Recognition of a DNA ligase BRCT domain by a minibinder

A lone tryptophan marks one face of the BRCT domain of DNA ligase from Frankia casuarinae. It sits in a loop beside an aspartate and a threonine, near a helical surface rich in alanine, valine and leucine.

The sequence of this target is: EGPRPLDGVTVVITGTLTDWSRDSAKEAVEARGGKVTGSVSRKTTAVVVGADPGASKYDKARSLRIPMLDEAGFAVLLAQGVDAASKLAVP

The binder is a helical protein of 69 residues, which starts as: MNYSEGERNAILREAIRGYLELRRALRRAGFTRRQQERILRALLFRFFFLRKGFSEEEAERFTERIMAL

Predicted structure:
Amino acid sequence: EGPRPLDGVTVVITGTLTDWSRDSAKEAVEARGGKVTGSVSRKTTAVVVGADPGASKYDKARSLRIPMLDEAGFAVLLAQGVDAASKLAVP
Amino acid sequence: MNYSEGERNAILREAIRGYLELRRALRRAGFTRRQQERILRALLFRFFFLRKGFSEEEAERFTERIMAL
Repeated sequence: EGPRPLDGVTVVITGTLTDWSRDSAKEAVEARGGKVTGSVSRKTTAVVVGADPGASKYDKARSLRIPMLDEAGFAVLLAQGVDAASKLAVP
Repeated sequence: MNYSEGERNAILREAIRGYLELRRALRRAGFTRRQQERILRALLFRFFFLRKGFSEEEAERFTERIMAL
């Protein structure tokens, strides 16, 4: 019916996640129709922040007011989509 | 924030409904029981109860009550 629940969604991942490697997180997003990119821009839907995140990506997300999700929020993104995950974001 | 007894009951029913819906979604997505517990506990505590204005003590108490379901 809708095999691409994250179509149009672009995610940047920074830091280390517990339940995913960088590659497996990318695969999970892409399997749902989304994209993972290496830099934060105004087109970025959300930044997923793991442990020890890169300062520049974190600062850029704050500067551009891109929502930031922790790993639990990322799980909600994958399981329930953008609207559910947005409720967990830090503005 | 002070809620009436009726308001607290409505809030708890909303939390339970959301908890059950998310737990089902996490199970369908293949999350382990430990992952589900960690995610659900965090969302009830931080997102739902603290944001509704409950104290940390109340938020923890209600969170653990729902997690015991």

All structures and outcomes described here are computed rather than measured, and real binding may differ. Each variant is made from the working design, meaning the best one so far, and is compared with it. Mutations always refer to the binder. At the outset, the binder cannot be placed on the target with confidence.

Variant 1. Looking at L26W, the predicted binding verdict is unfavorable. The mutation replaces a leucine in the binder's first helix with a much larger indole ring. Neither version settles into a reliable position on the target, so no contact explains the loss, and Leu26 stays.

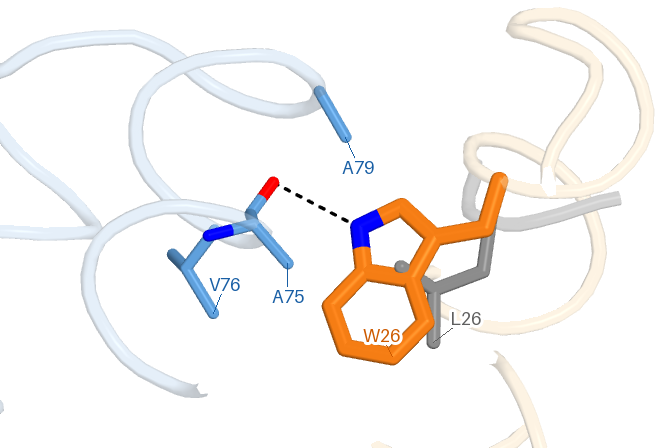
L26W is shown near target Ala75, Val76 and Ala79, with the old side chain in gray, the new one in orange and the target's residues in blue. Only one of the repeated predictions is pictured each time, with dashes for its possible hydrogen bonds; only those that persist from model to model count as bonds in the text.

Variant 2. Against the working design, L22Y+Q35Y+L43W is predicted to lose on binding. Three aromatic rings arrive together, one in the first helix and two in the second. They offer more surface to bury, but the placement remains uncertain, and the loss cannot be assigned to any one of them.

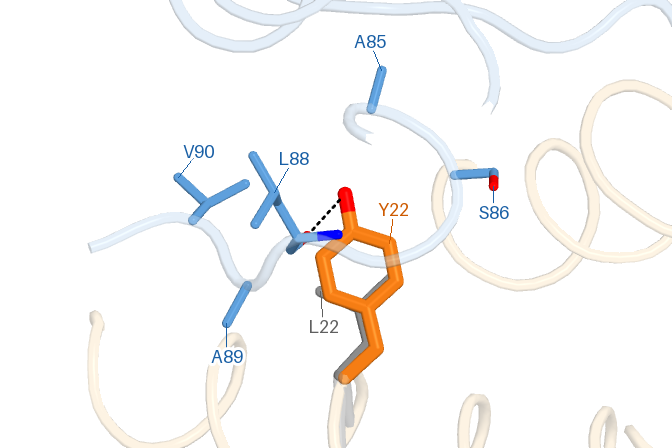
L22Y is shown near target Ala85, Leu88 and Val90, with the old binder laid onto the new pose.

Variant 3. Under L22M+A25M+Q35M, the interface is expected to become weaker. Methionine is flexible and can adapt to an uneven nonpolar surface, yet three of them across the first two helices produce no convincing complex. Their separate effects are unknown, and the set is dropped.

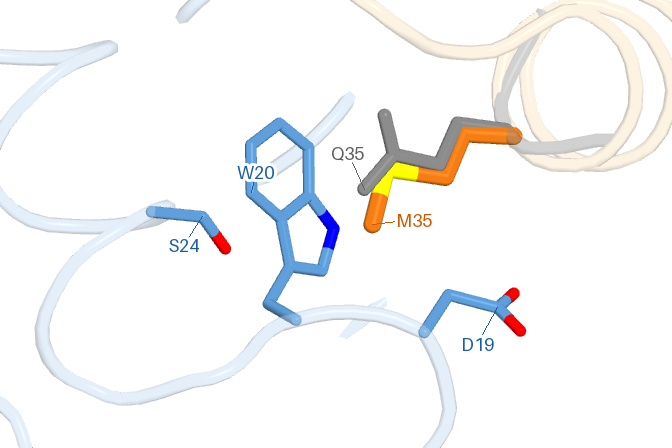
Q35M is shown near target Asp19, Trp20 and Ser24, with the old binder superimposed on the new pose.

Variant 4. For R38P, the computed verdict on binding is unfavorable. Proline removes a positive charge from the second helix and cannot donate a backbone hydrogen bond. Either change could be costly, although without a dependable model of the complex this is only an inference.

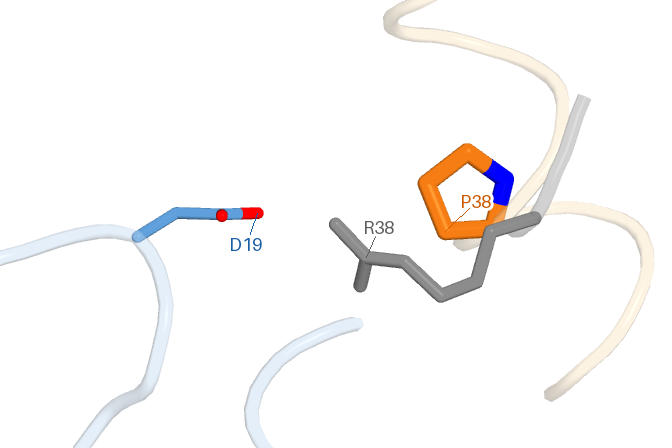
R38P is shown beside target Asp19.

Variant 5. Compared with the working design, A25L+R46K+R51M likely loses on predicted binding. The first helix gains a larger nonpolar side chain, while the second trades two arginines for lysine and methionine, losing one positive charge. The binder still has no clear docking site, leaving the cause unresolved.

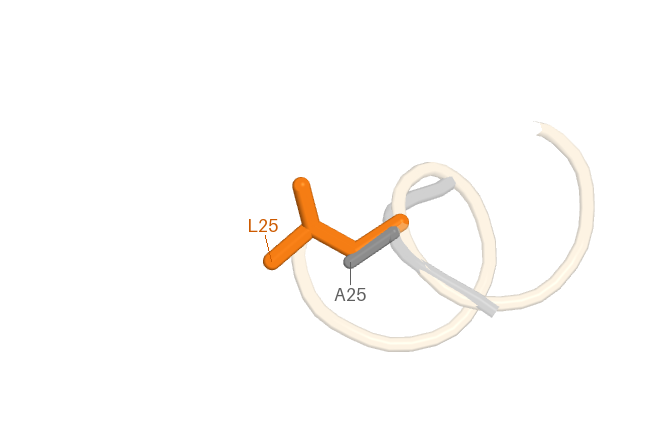
A25L is shown with the old binder laid onto the new pose and no target residue close enough to draw.

Variant 6. With F31N, the modelled interface becomes weaker. Binder Phe31 lies in the loop between the first two helices, where asparagine substitutes a small polar amide for a nonpolar ring. No trustworthy contacts are available for either residue.

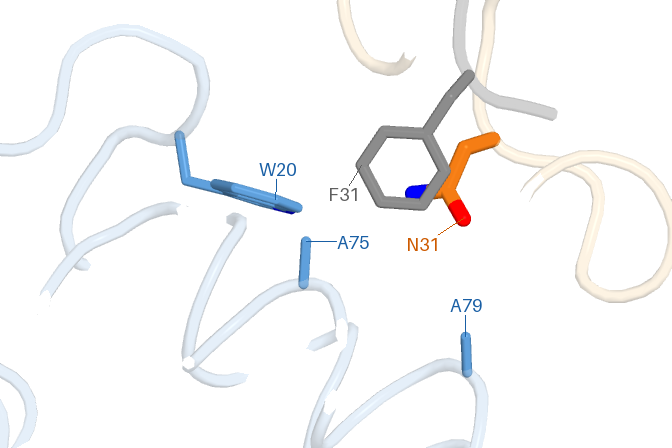
F31N is shown near target Trp20, Ala75 and Ala79.

Variant 7. Looking at F31V, the binding prediction is unfavorable. Valine keeps the same loop position nonpolar but is shorter and branched. The complex remains poorly defined, though the result suggests that nonpolar character alone does not replace the phenyl ring.

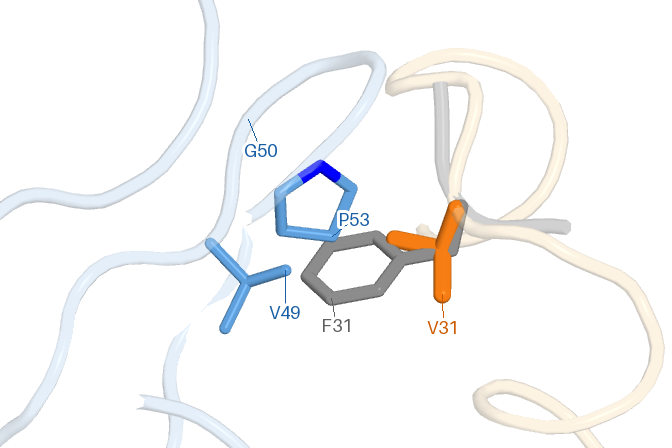
F31V is shown near target Val49, Gly50 and Pro53, with the old binder overlaid on the new pose.

Variant 8. Against the working design, F31Y is expected to lose on binding. Tyrosine retains the ring and adds only a hydroxyl, again without a secure placement. Taken together, the three replacements suggest that this loop position prefers a side chain both large and wholly nonpolar. The binder keeps Phe31.

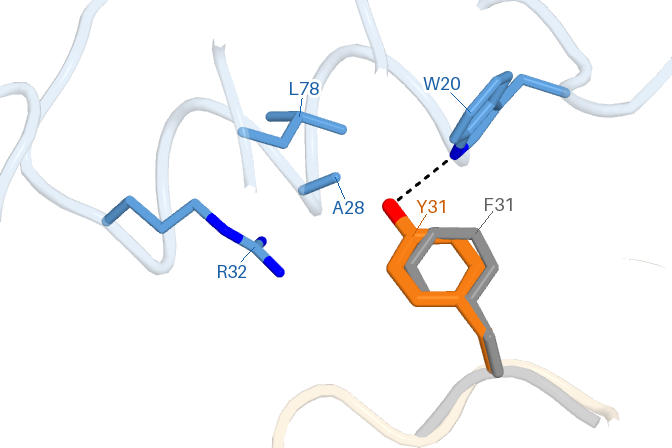
F31Y is shown near target Trp20, Ala28, Arg32 and Leu78, with the old binder laid onto the new pose.

Variant 9. Under R38G, the interface is predicted to weaken. Glycine removes the charged side chain and makes the backbone of the second helix more flexible. Like proline, it changes both charge and helical tendency, and the uncertain pose cannot separate the two. The starting sequence remains the working design.

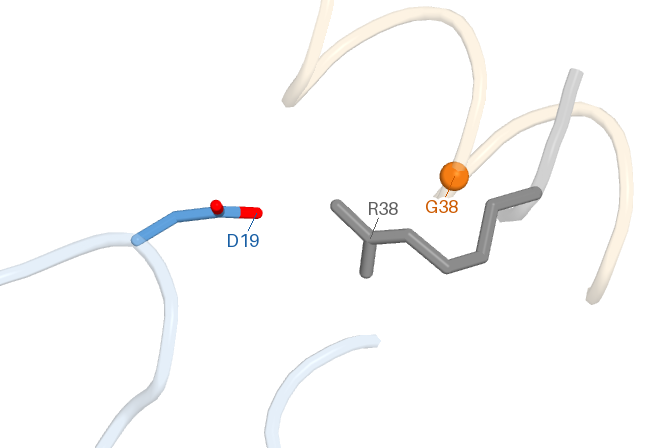
R38G is shown beside target Asp19.

Variant 10. For I39T, the predicted binding verdict is strongly favorable. With isoleucine at this position in the second helix, the binder has no reliable placement. With threonine it docks, and Thr39 rests against target Ala72 and Ala75. Alanines let a neighboring helix approach closely, so the smaller side chain plausibly fits where isoleucine cannot, although the new hydroxyl may also matter. I39T is carried forward.

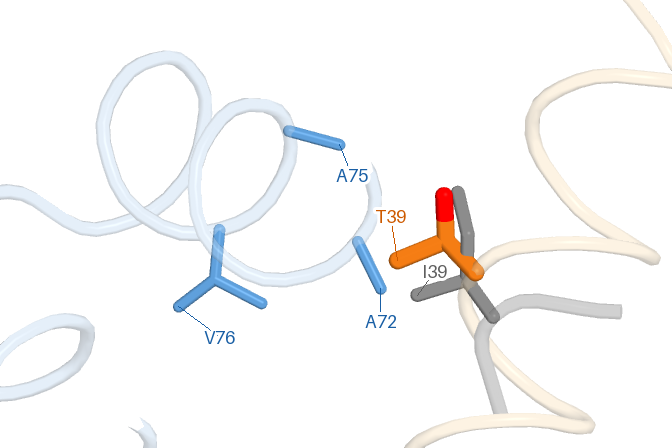
I39T is shown near target Ala72, Ala75 and Val76.

Variant 11. Set against the new working design, T39M is predicted to lose heavily on binding. The fit of binder Thr39 on target Ala72 and Ala75 gives way to an undefined complex. Methionine is unbranched and flexible, yet it shares this failing with isoleucine, which points toward size or polarity as the limit rather than branching. Threonine stays.

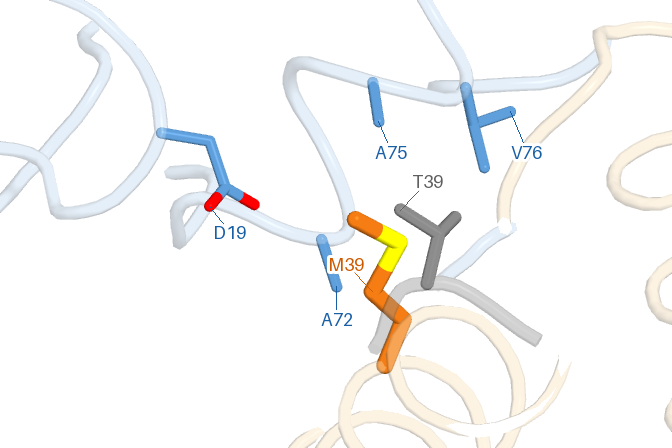
T39M is shown near target Asp19, Ala72, Ala75 and Val76.

Variant 12. Under R38I, the computed interface becomes much weaker. In the working design, binder Arg38 lies against target Thr18 and forms a salt bridge with target Asp19. Isoleucine has neither the reach nor the charge for that pairing, and the binder loses its defined position. Since isoleucine suits a helix better than proline or glycine does, the missing arginine side chain is the simplest explanation common to all three.

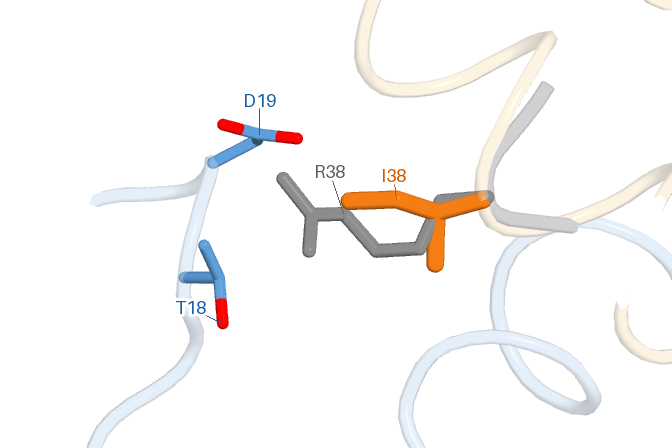
R38I is shown beside target Thr18 and Asp19.

Variant 13. Looking at A10E, the predicted verdict on binding is neutral. Neither alanine nor glutamate at this position in the first helix makes a persistent contact with the target. The added charge presumably has little to act on at the interface, and the working design keeps Ala10.

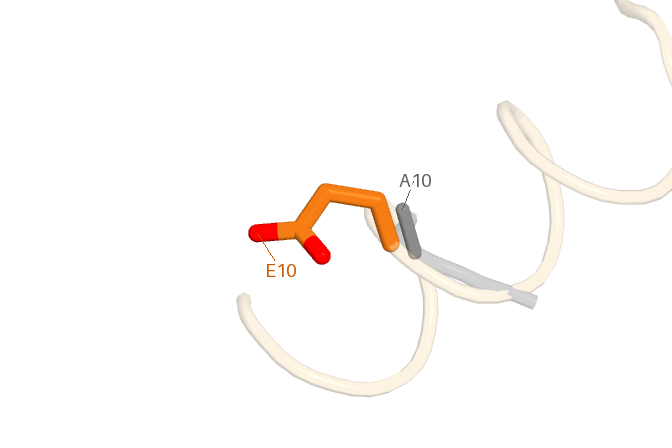
A10E is shown with no target residue near enough to draw.

Variant 14. Against the working design, E21R+L43M+F47Q likely loses on modelled binding. In the first helix, Arg21 only grazes target Gln80, as the glutamate does. In the second, Met43 brushes target Ala72 as well as Leu88, while Gln47 preserves the phenylalanine's contact with Leu88 and adds a hydrogen bond to target Asp70. Elsewhere, binder Ala29 meets target Ala79, and binder Arg51 gains a hydrogen bond to the backbone of Leu88. These gains do not explain the loss, and they show that more contacts need not mean a better design. None of the mutations is kept.

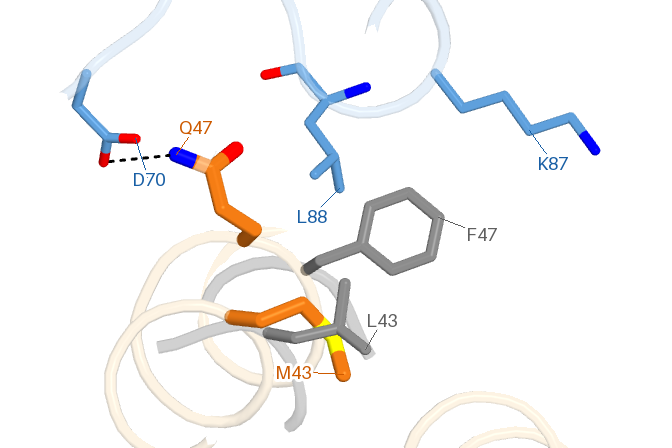
F47Q and L43M are shown near target Asp70, Lys87 and Leu88.

Variant 15. With Q35M, the interface is expected to become stronger. Binder Gln35, early in the second helix, lies against target Asp19. Methionine keeps that contact and also reaches target Trp20, and the favorable pairing of a thioether with an aromatic ring probably accounts for the gain. The same mutation belongs to the losing set in variant 3, where it has two companions and lacks Thr39, so a loss for a group says little about each member. Q35M joins the working design.

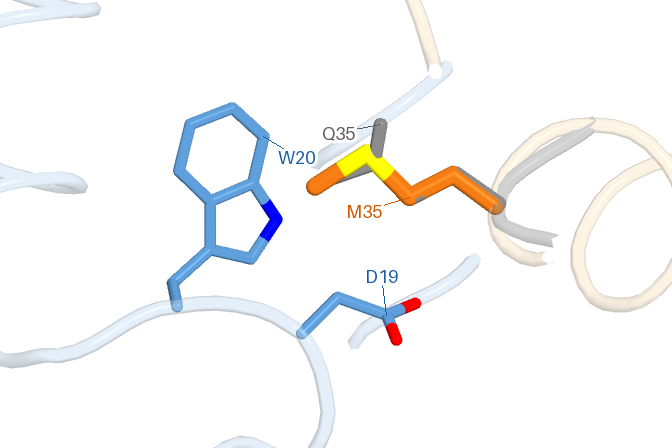
Q35M is shown beside target Asp19 and Trp20.

Variant 16. For E21S+T39L+F47Y, the computed binding verdict is strongly unfavorable. Beforehand, binder Glu21 skims target Gln80, Thr39 sits on target Ala72 and Ala75, and Phe47 leans on target Leu88. Afterward, no dependable pose remains. Leucine at position 39 is the natural suspect, given the behavior of isoleucine and methionine there, but the other two mutations may contribute. All three are discarded.

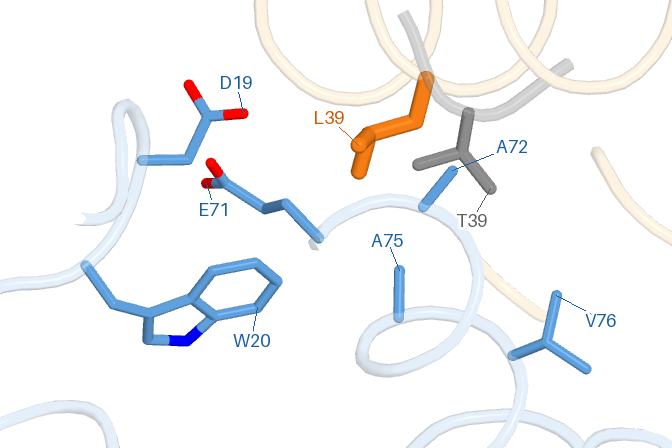
T39L is shown among target residues including Trp20, Ala72, Ala75 and Val76.

Variant 17. Compared with the working design, L43V+F49R+A68L is predicted to win on binding. In the second helix, Leu43 makes only glancing contact with target Leu88, whereas the shorter Val43 packs against it. Binder Arg46 also comes to rest on Leu88 and hydrogen bonds to its backbone. In exchange, the binder gives up the packing of Arg38 on target Thr18 and of Phe47 on Leu88, along with a hydrogen bond from Arg51 to the backbone of target Lys87. Position 49 in the second helix and position 68 in the third have no lasting target contact before or after. Valine may let the helix settle differently, but the other mutations could act through the binder's fold, so the credit belongs to the set. All three are carried forward.

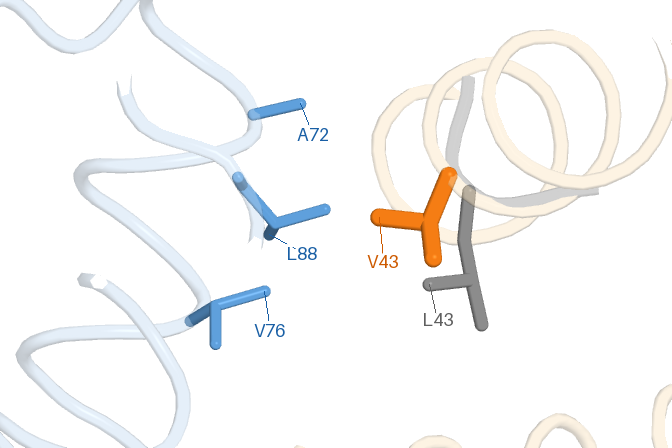
L43V is shown near target Ala72, Val76 and Leu88.

Variant 18. Under A25F, the interface is predicted to become much weaker. Binder Ala25, in the first helix, lies against target Ala79 and Gln80, and phenylalanine touches the same pair. The contacts alone therefore do not explain the loss. One possibility is that the ring crowds a close approach that suits a methyl group, which would also fit the losing sets containing methionine or leucine here. Alanine is retained.

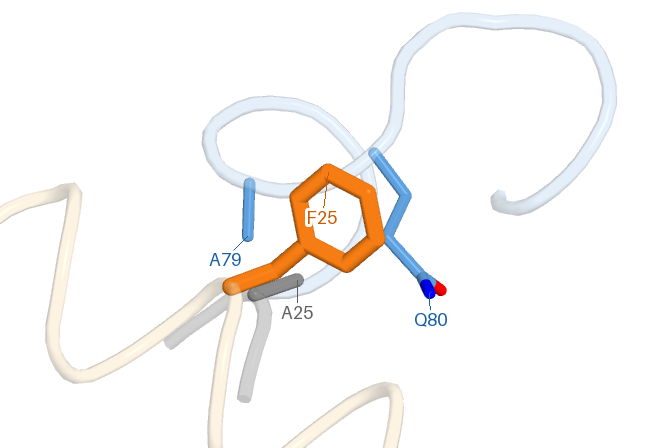
A25F is shown beside target Ala79 and Gln80.

The best design overall is variant 17, which carries Q35M+I39T+L43V+F49R+A68L relative to the start. Its predicted binding is far better than that of the starting design, and its interface is modelled with confidence.

Its sequence is: MNYSEGERNAILREAIRGYLELRRALRRAGFTRRMQERTLRAVLFRFFRLRKGFSEEEAERFTERIMLL

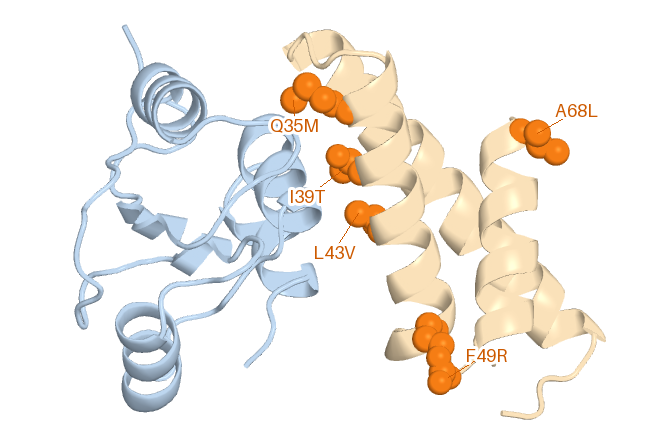
The whole final complex is shown with the target in pale blue, the binder in pale orange and the side chains that differ from the start as orange spheres.

For this target, the predictions favor a closely fitted, mostly nonpolar interface flanked by two salt bridges. The clearest preference is for threonine at binder position 39, against target Ala72 and Ala75. Target Trp20 is best served by larger nonpolar partners, namely binder Met35 and Phe31, with the latter also covering target Ala75 and Leu78. From the binder's first helix, Leu22 meets target Val76 and Gln80, Leu26 meets target Ala79, and the small Ala25 lies against both Ala79 and Gln80.

The target's two aspartates at this site pair with long, positively charged side chains. Binder Arg38 bridges to target Asp19, and every replacement tried there is predicted to be worse. Binder Arg46 bridges to target Asp70 and engages target Leu88 through packing and a backbone hydrogen bond, while the compact binder Val43 also rests on Leu88. The evidence for positions 22, 43 and 46 is less direct, because they change only in combination with others.

The predictions argue against larger aliphatic side chains at binder position 39, bulky rings at 25 or 26, a smaller or more polar residue at 31, and removal of the arginine at 38. They favor nonpolar bulk around the target's tryptophan and small side chains at 25 and 39, where the binder meets the target's alanines.